Client: The target is a TetR/AcrR family transcriptional regulator from Rhizobium: MFHTTFGVIRRALRRMRRAAIPCAPSDTSEDRSAPGTRRAAVTNPRRGPSTMPAALIPKEEVLARLLEVFREHGYEGASLADLSEATGLGRSSLYHYFPGGKEEMATSVLAYLDGLLKQALYAPLEKKASPNKKLDAMLAVLDEVYDGGTKACLLERLCASAGRPVIGGPLRRSFDLWLTAFETLGVDAGIPRAVARSRAEDALGRIEGALVVVAGTGNKRVFARALKDVRATLLANKETVAS

The starting design is a 75-residue minibinder: GGGGDDDADEAINQAIDDENWLLYAELFITRYRLNKAAYENGGELAERLRAAAEFVSDLMDALSEYMDELQRRRQ

Here is the predicted structure of the unmutated complex.
């Protein structure tokens, strides 16, 4: 069970105080506080039109907004007008950030997703924790990201465009990141590599298939059961023979 | 029993590592929610939400460093 934003932050600060960990924002960020004039410029935002230059919008936010468009419409269905509206950037601003146009926007979004997958799936694999706790946390992140099954997976939505070389290569890499993360977790749990790999493939297929069924039926329980199934099977010590 | 001290220490270390990992995952979800709220709202509120997400990211980095330090002390 996960808690409110303030509750999580409060627990983290308590953990760091008990462990004598420096609180980076309070201990090391004092040097960013030059005399107050710089902060006034930052904390006193200029009220400009919503079409302010792209340099005022963090690129990470631009990528997140492009991701939402591609997730909703797929590659072919995402018009430049949709991408412009979602980001608040005119076409010239979009092409300034992405000179390769829509193809570059899509590959940049996939690279952005790969970074999120590294933070969610791979960074935790490098830490010491029991494999079951790692799996619980990974599945909780997936449940949140997919809004309990009601949000489509970007990777699935881009599969229809996998025949485009600029999409197909990065798309295969993103799927492989997921498969390898689950496989690695299985190997860390003592499962033979070949079995861990086939279980990772089954888990991904189960999750993606559940997202498709929720999209078609509105029944979120399908996704909840898929996550429970992955939780029960990915790290099980007994081999399961599918028939 | 005397022969169980290493096993008890290992169990305690595992519990600590599990708690730190769950907190790290909770911070990740918190940062995700803050960033999602930032682009859903826009404007001044978006700036505040992104700043909060950056603060959470700093907490995650600090927690990750602590977890690495614990492993070094045990090695």
């Amino acid at each position: 069970m996960f808690h409110t934003t303030f509750g999580v932050i409060r627990r983290a600060l308590r953990r760091m105080r008990r462990a004598a960990i420096p609180c980076a924002p309070s201990d090391t960020s004092e040097d960013r506080s030059a005399p107050g004039t710089r902060r006034a410029a930052v904390t006193n935002p200029r009220r400009g039109p919503s079409t302010m230059p792209a340099a005022l919008i963090p690129k990470e936010e631009v990528l997140a907004r492009l991701l939402e468009v591609f997730r909703e419409h797929g590659y072919e269905g995402a018009s430049l007008a949709d991408l412009s509206e979602a980001t608040g950037l005119g076409r010239s601003s979009l092409y300034h950030y992405f000179p390769g146009g829509k193809e570059e926007m899509a590959t940049s979004v996939l690279a952005y997703l790969d970074g999120l997958l590294k933070q969610a799936l791979y960074a935790p694999l490098e830490k010491k924790a029991s494999p079951n706790k790692k799996l619980d946390a990974m599945l909780a992140v997936l449940d949140e990201v997919y809004d309990g099954g009601t949000k489509a997976c970007l990777l699935e939505r881009l599969c229809a465009s996998a025949g485009r070389p600029v999409i197909g290569g990065p798309l295969r890499r993103s799927f492989d990141l997921w498969l390898t993360a689950f496989e690695t977790l299985g190997v860390d749990a003592g499962i033979p590599r070949a079995v861990a790999r086939s279980r990772a493939e089954d888990a991904l297929g189960r999750i993606e298939g559940a997202l498709v069924v929720v999209a078609g039926t509105g029944n979120k329980r399908v996704f909840a059961r898929a996550l429970k199934d992955v939780r029960a099977t990915l790290l099980a010590n007994k081999e399961t023979v599918a028939s | 029993g005397g022969g169980g001290d290493d096993d008890a220490d290992e169990a305690i270390n595992q519990a600590i590592d599990d708690e730190n990992w769950l907190l790290y995952a909770e911070l990740f979800i918190t940062r995700y929610r803050l960033n999602k709220a930032a682009y859903e709202n826009g404007g001044e509120l978006a700036e505040r939400l992104r700043a909060a997400a950056e603060f959470v990211s700093d907490l995650m980095d600090a927690l990750s460093e602590y977890m690495d330090e614990l492993q070094r002390r045990r090695q």

How does it sit?

Consultant: All structures and binding effects here are computed predictions, not experimental measurements. The binder's first helix carries most of the interface. Its Leu23 and Leu27 lie against target Ala12, while its Trp21, Phe28, Ile29 and Tyr32 follow a surface running from target Pro124 to Val145. The second helix rests on target Ile9 and Met16 and reaches target Lys127 and Lys128. This design is our initial template, the running best on which each step is built.

Client: What does I29N do? Binder Ile29 sits against target Ala140, Val141 and Glu144.

Consultant: It is predicted to be severely damaging, and no reliable binding arrangement emerges. A polar amide probably cannot replace isoleucine's hydrophobic fit against alanine and valine.

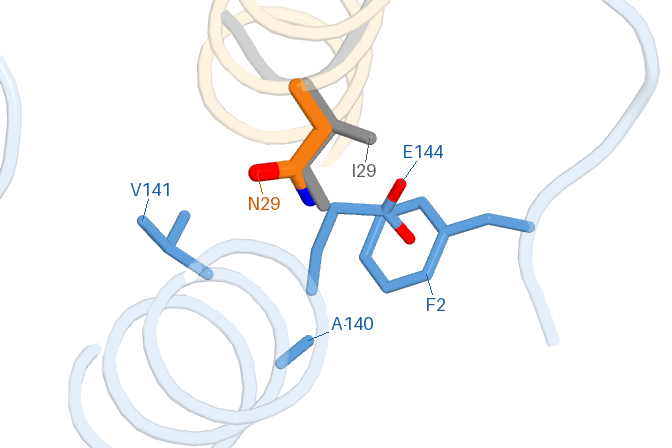
I29N, with the old side chain gray, the new one orange, and target Phe2, Ala140, Val141 and Glu144 blue. Only one of the repeated predictions is pictured each time, with dashes for its possible hydrogen bonds; the discussion ignores those that don't recur across predictions.

Client: And L23R+E26Q+D68E? Binder Leu23 touches target Ala12 and Arg15, while binder Glu26 and Asp68 form salt bridges with target Arg11 and Lys127.

Consultant: It underperforms badly in silico, leaving the binder's placement uncertain. Adding positive charge and removing negative charge beside target arginines may be responsible, though no substitution is isolated.

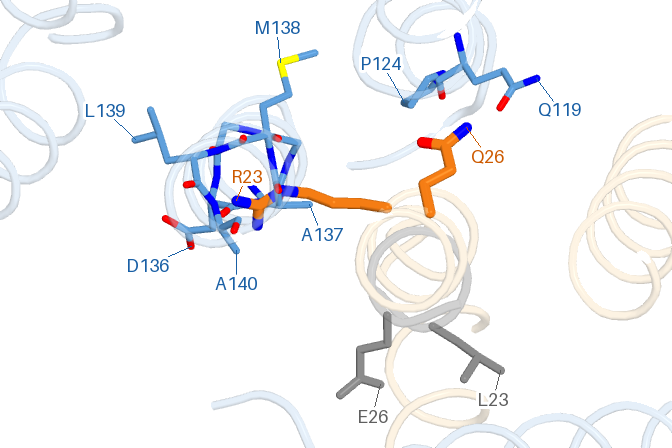
L23R+E26Q overlaid on the template's pose, with target residues including Gln119, Pro124 and Lys133.

Client: What about D17E+R31H+E47D? Binder Asp17 meets target Lys128, binder Arg31 hydrogen-bonds to target Gln119, and binder Glu47 grazes target Pro45.

Consultant: This comes out far behind in the prediction, without a dependable complex. Histidine may be too short for that hydrogen bond, but both acids also change their reach.

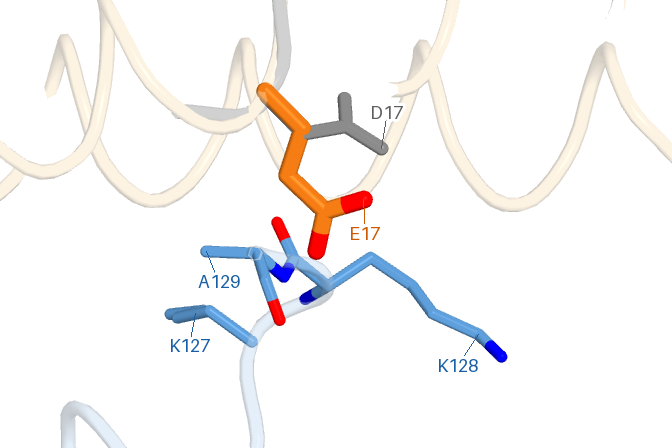
D17E overlaid on the template's pose, with target Lys127, Lys128 and Ala129.

Client: How does L22F+L23I+F28M fare? Binder Leu22 skims target Lys133 and Ala137, binder Leu23 meets target Ala12 and Arg15, and binder Phe28 covers target Gln119, Ala120 and Val141.

Consultant: It is predicted to be strongly deleterious, with no trustworthy docking. All three positions stay hydrophobic, which suggests that side-chain shape matters too.

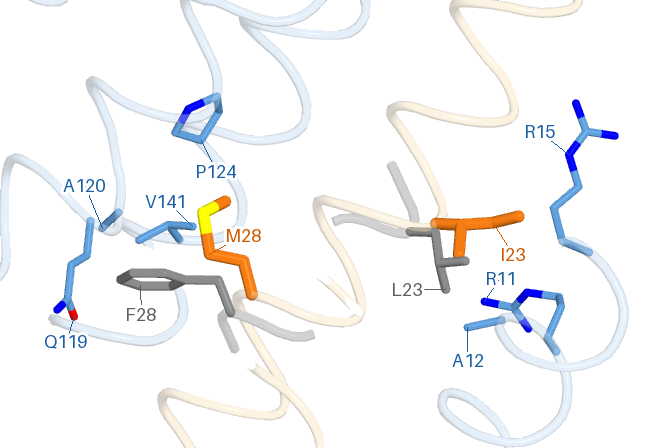
F28M+L23I, with target residues including Ala12, Arg15, Ala120 and Val141.

Client: And D18S+G42A+V56A? Binder Asp18 hydrogen-bonds to target Ser130, the binder's loop residue Gly42 has no steady partner, and its Val56 touches target Ile9.

Consultant: The variant falls far behind in the prediction and cannot be placed reliably. Shorter side chains could lose their hold on both helices, or alanine could strain the loop.

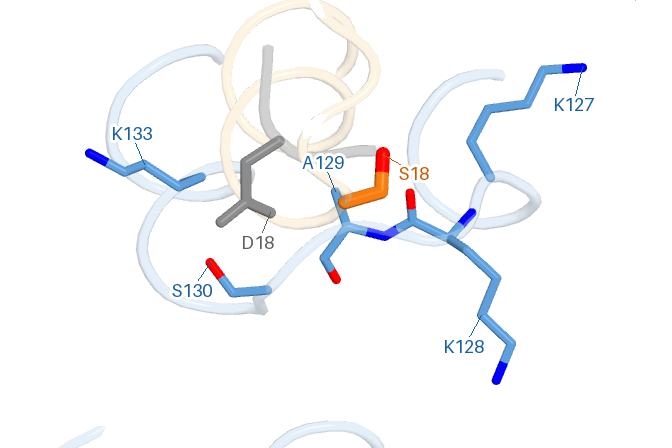
D18S overlaid on the template's pose, with target residues including Ser130 and Lys133.

Client: What happens with T30E? Binder Thr30, in the first helix, rests on target Thr5.

Consultant: This substitution alone is predicted to be highly damaging, and the binding geometry becomes uncertain. The site probably cannot accommodate a longer, charged side chain.

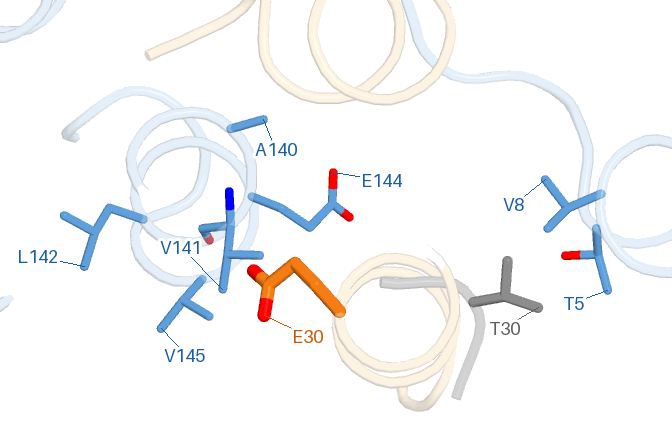
T30E overlaid on the template's pose, with target residues including Thr5, Val8 and Glu144.

Client: And Y32H+Y39K+L59K? Binder Tyr32 contacts target Glu144 and Val145, binder Tyr39 meets target Arg65 and Glu68, and binder Leu59 touches target Met16.

Consultant: In silico it underperforms heavily, giving no credible complex. Lysine beside a hydrophobic methionine is a plausible cost, but this step cannot separate the three.

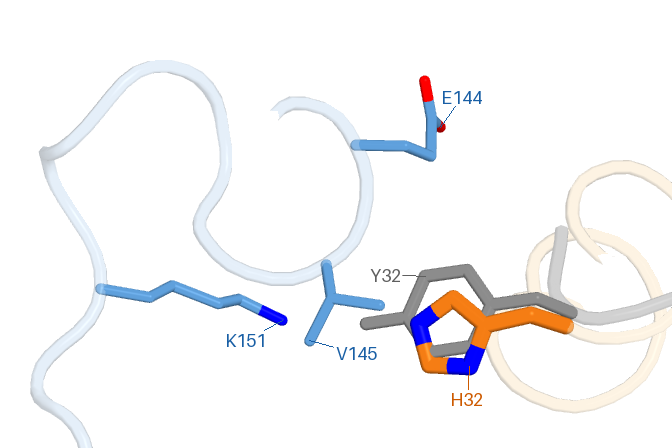
Y32H overlaid on the template's pose, with target Glu144, Val145 and Lys151.

Client: What of L27N+F28Q+R33L? Binder Leu27 lies on target Val8 and Ala12, binder Phe28 on target Gln119, Ala120 and Val141, and binder Arg33 pairs with target Glu144.

Consultant: The prediction puts it far behind, with no settled position. Two hydrophobic side chains turn polar and a salt-bridging charge disappears, and any of these might contribute.

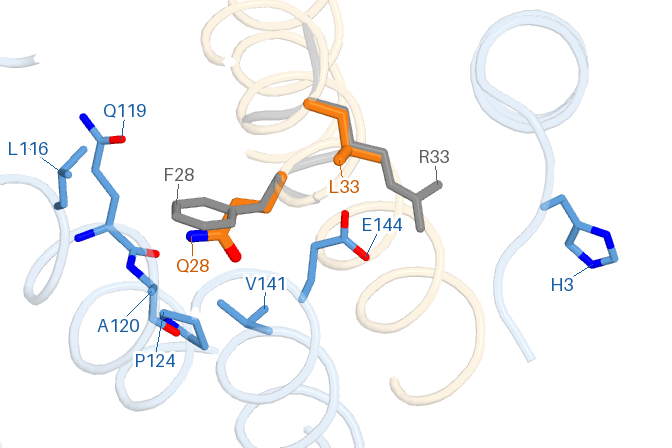
F28Q+R33L overlaid on the template's pose, with target residues including Ala120, Val141 and Glu144.

Client: How about N20L+Y39R+S64N? Binder Asn20 and Ser64 hydrogen-bond to target Arg15 and Lys127, and binder Tyr39 lies against target Arg65 and Glu68.

Consultant: It is predicted to be sharply deleterious, and its contacts cannot be trusted. Leucine's side chain cannot hydrogen-bond, and asparagine may fit poorly where serine sits.

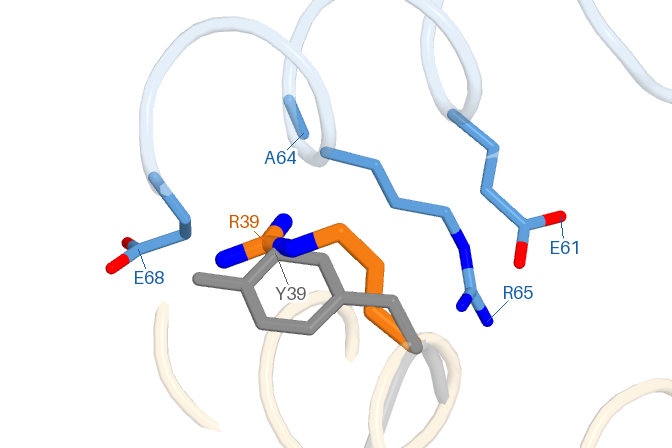
Y39R overlaid on the template's pose, with target Glu61, Ala64, Arg65 and Glu68.

Client: And Y39R alone, replacing that same tyrosine beside target Arg65 and Glu68?

Consultant: It outperforms the starting design in silico and becomes the template. Binder Arg39, late in the first helix, contacts target Glu61 and Ala64. Its positive charge may suit the glutamate, although no salt bridge is modelled. The previous loss therefore appears to involve N20L, S64N or both.

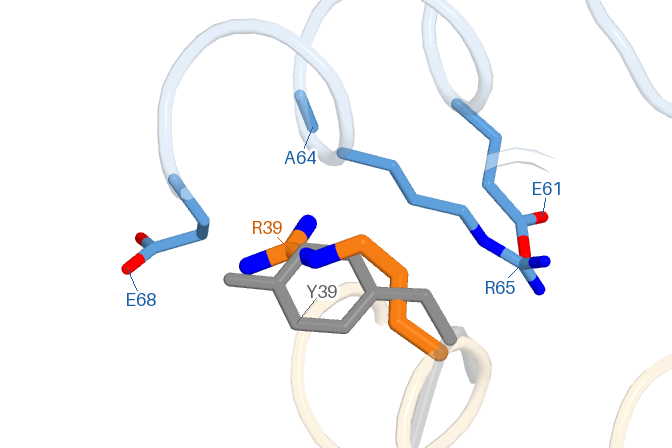
Y39R, with target Glu61, Ala64, Arg65 and Glu68.

Client: What does F28I+L59F+S64M do? Binder Phe28 covers target Gln119, Ala120 and Val141, binder Leu59 touches target Met16, and binder Ser64 hydrogen-bonds to target Lys127.

Consultant: It comes out behind in the prediction. Binder Ile28 loses target Gln119, binder Phe59 adds target Ala12 and Leu13, and binder Met64 touches target Ala123 and Lys127 without the hydrogen bond. The binder shifts, gaining a hydrogen bond to target Lys151 but losing polar links to target Arg15. The added packing apparently does not repay the losses.

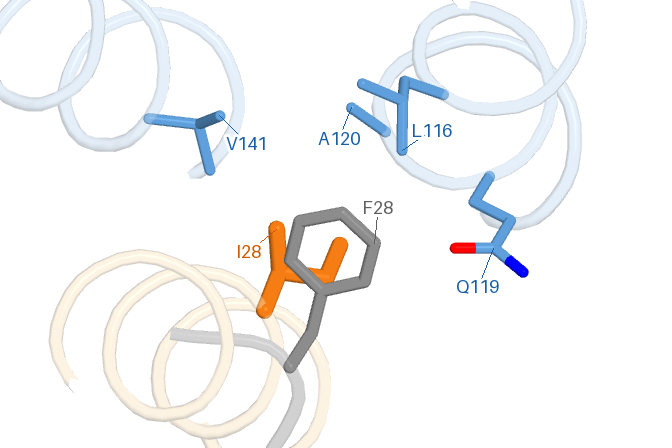
F28I, with target Leu116, Gln119, Ala120 and Val141.

Client: And L27I+R39L+E54M? Binder Leu27 touches target Val8 and Ala12, binder Arg39 meets target Glu61 and Ala64, and binder Glu54 has no stable contact.

Consultant: This underperforms the template in silico. Binder Ile27 loses target Ala12, binder Leu39 sits against target Glu61 and Arg65, and binder Met54 stays unengaged. Elsewhere, the first helix loses contacts while the second gains some. Looser first-helix packing, or leucine among charged neighbors, could explain it.

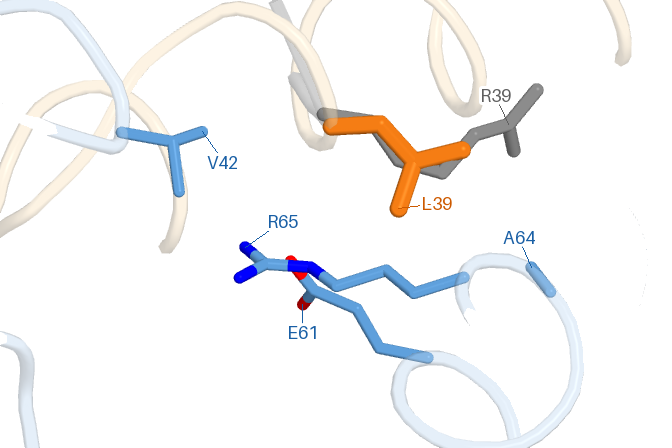
R39L, with target Val42, Glu61, Ala64 and Arg65.

Client: What about L22Q+R33K+R39E? Binder Leu22 brushes target Lys133, binder Arg33 forms a salt bridge with target Glu144, and binder Arg39 contacts target Glu61 and Ala64.

Consultant: It is predicted to be very damaging, with no convincing bound arrangement. Repulsion between binder Glu39 and target Glu61 is plausible, though the other substitutions may share the blame.

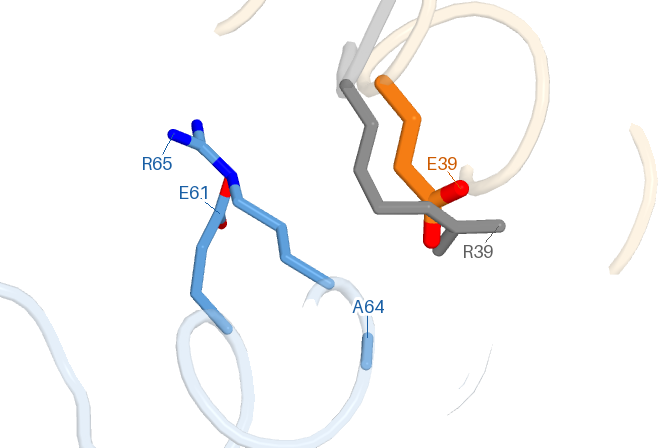
R39E, with target Glu61, Ala64 and Arg65.

Client: And W21V+D58F+Q71E? Binder Trp21 spans target Ala123, Pro124, Ala129, Lys134 and Ala137, while binder Asp58 and Gln71, in the second helix, touch target Pro25 and Lys128.

Consultant: It comes out far ahead in the prediction, and all three join Y39R in the template. Binder Val21 fits against target Pro124, Ala129 and Lys133, binder Phe58 only grazes target Cys23 and Ala24, and binder Glu71 gains a salt bridge to target Lys128. Binder Tyr32 also gains a hydrogen bond to target Lys151, while binder Arg50 loses its bridge to target Glu61. The new charge pair may help, and the smaller valine may let the helix settle, but neither is isolated.

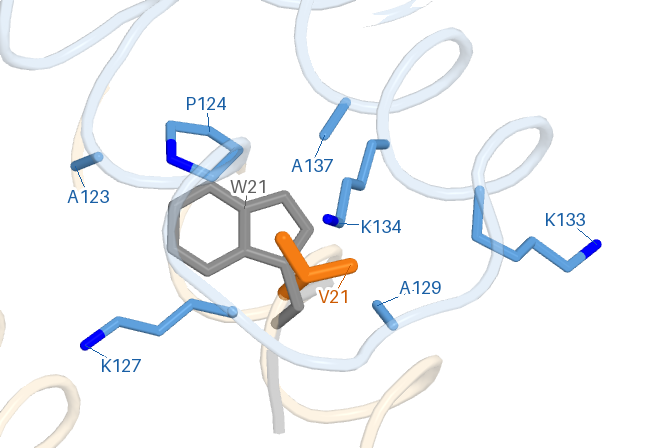
W21V, with target residues including Pro124, Ala129, Lys133 and Ala137.

Client: How does Q14T+R39W+D68T fare? Binder Gln14 touches target Ser130, binder Arg39 now meets target Glu61 and Arg65, and binder Asp68 pairs with target Lys127.

Consultant: It underperforms greatly in silico, and its placement is unresolved. Removing a salt bridge and putting a bulky ring among charged residues are both possible causes.

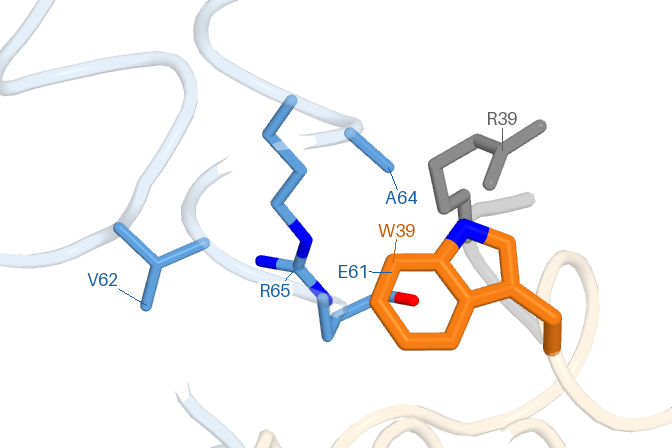
R39W overlaid on the template's pose, with target Glu61, Val62, Ala64 and Arg65.

Client: And R31V+A37L+L59F? Binder Arg31 hydrogen-bonds to target Gln119, binder Ala37 has no lasting contact, and binder Leu59 now only skims target Ile9, Ala12, Leu13 and Met16.

Consultant: The combination is predicted to be strongly deleterious, leaving no dependable interface. Valine cannot supply arginine's hydrogen bond, and the two enlarged side chains might crowd their surroundings.

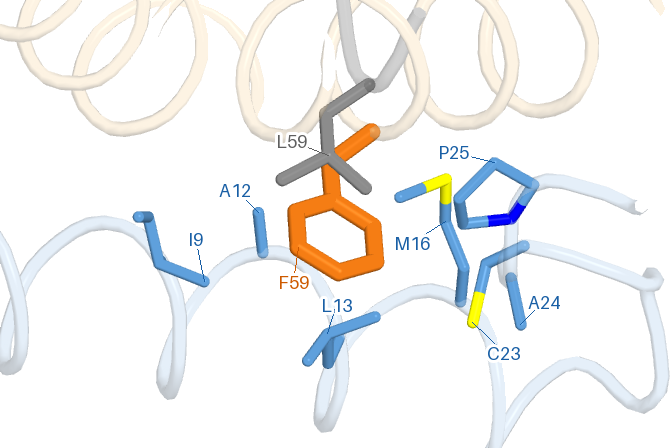
L59F overlaid on the template's pose, with target residues including Ile9, Ala12, Leu13 and Met16.

Client: What does Y32H do alone? Binder Tyr32 lies on target Glu144 and Val145, hydrogen-bonding to the latter's backbone and to target Lys151.

Consultant: It is predicted to be about neutral, so the template stays. Binder His32 keeps the packing without the hydrogen bonds, and binder Leu23 regains target Arg15. Those bonds seem dispensable, which points toward Y39K or L59K in the earlier combination, although the template differs.

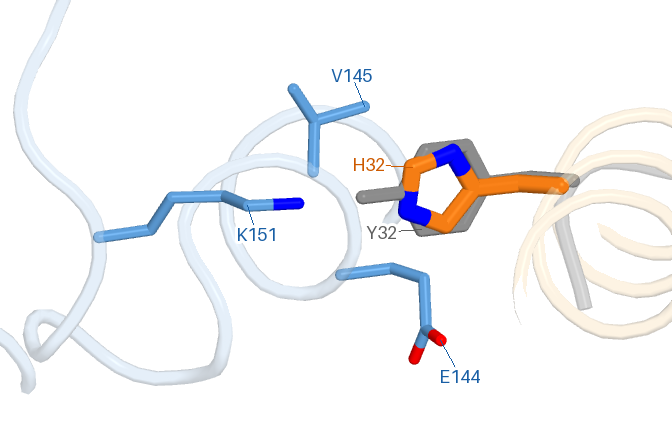
Y32H, with target Glu144, Val145 and Lys151.

Client: Which design is best overall?

Consultant: The one carrying W21V+Y39R+D58F+Q71E, which far outperforms the start in silico and has a confidently predicted interface: GGGGDDDADEAINQAIDDENVLLYAELFITRYRLNKAARENGGELAERLRAAAEFVSFLMDALSEYMDELERRRQ

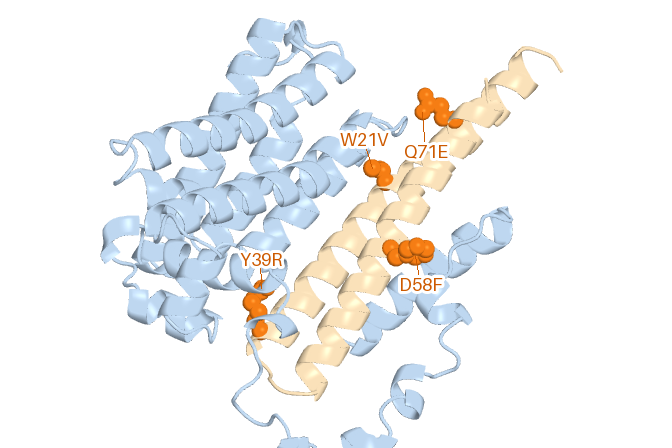
The final complex, with the target pale blue, the binder pale orange, and side chains that differ from the start as orange spheres.

Client: So what does this target want from a binder?

Consultant: The predictions favor a first helix with well-fitted hydrophobic side chains: binder Leu23 and Leu27 against target Ala12, and binder Phe28 and Ile29 against target Val141. Single substitutions support keeping binder Ile29 and the compact Thr30, and placing binder Arg39 near target Glu61. Binder position 32 accepts either tyrosine or histidine.

Binder Val21, Phe58 and Glu71 are favored as a group. Combined steps also suggest, less firmly, keeping acids opposite target Arg11, Lys127 and Lys128, arginine opposite target Glu144, and hydrogen-bonding side chains at binder positions 18, 20, 31 and 64. The predictions argue against making the hydrophobic face polar, putting glutamate at binder position 30, and assuming that similar side chains are interchangeable.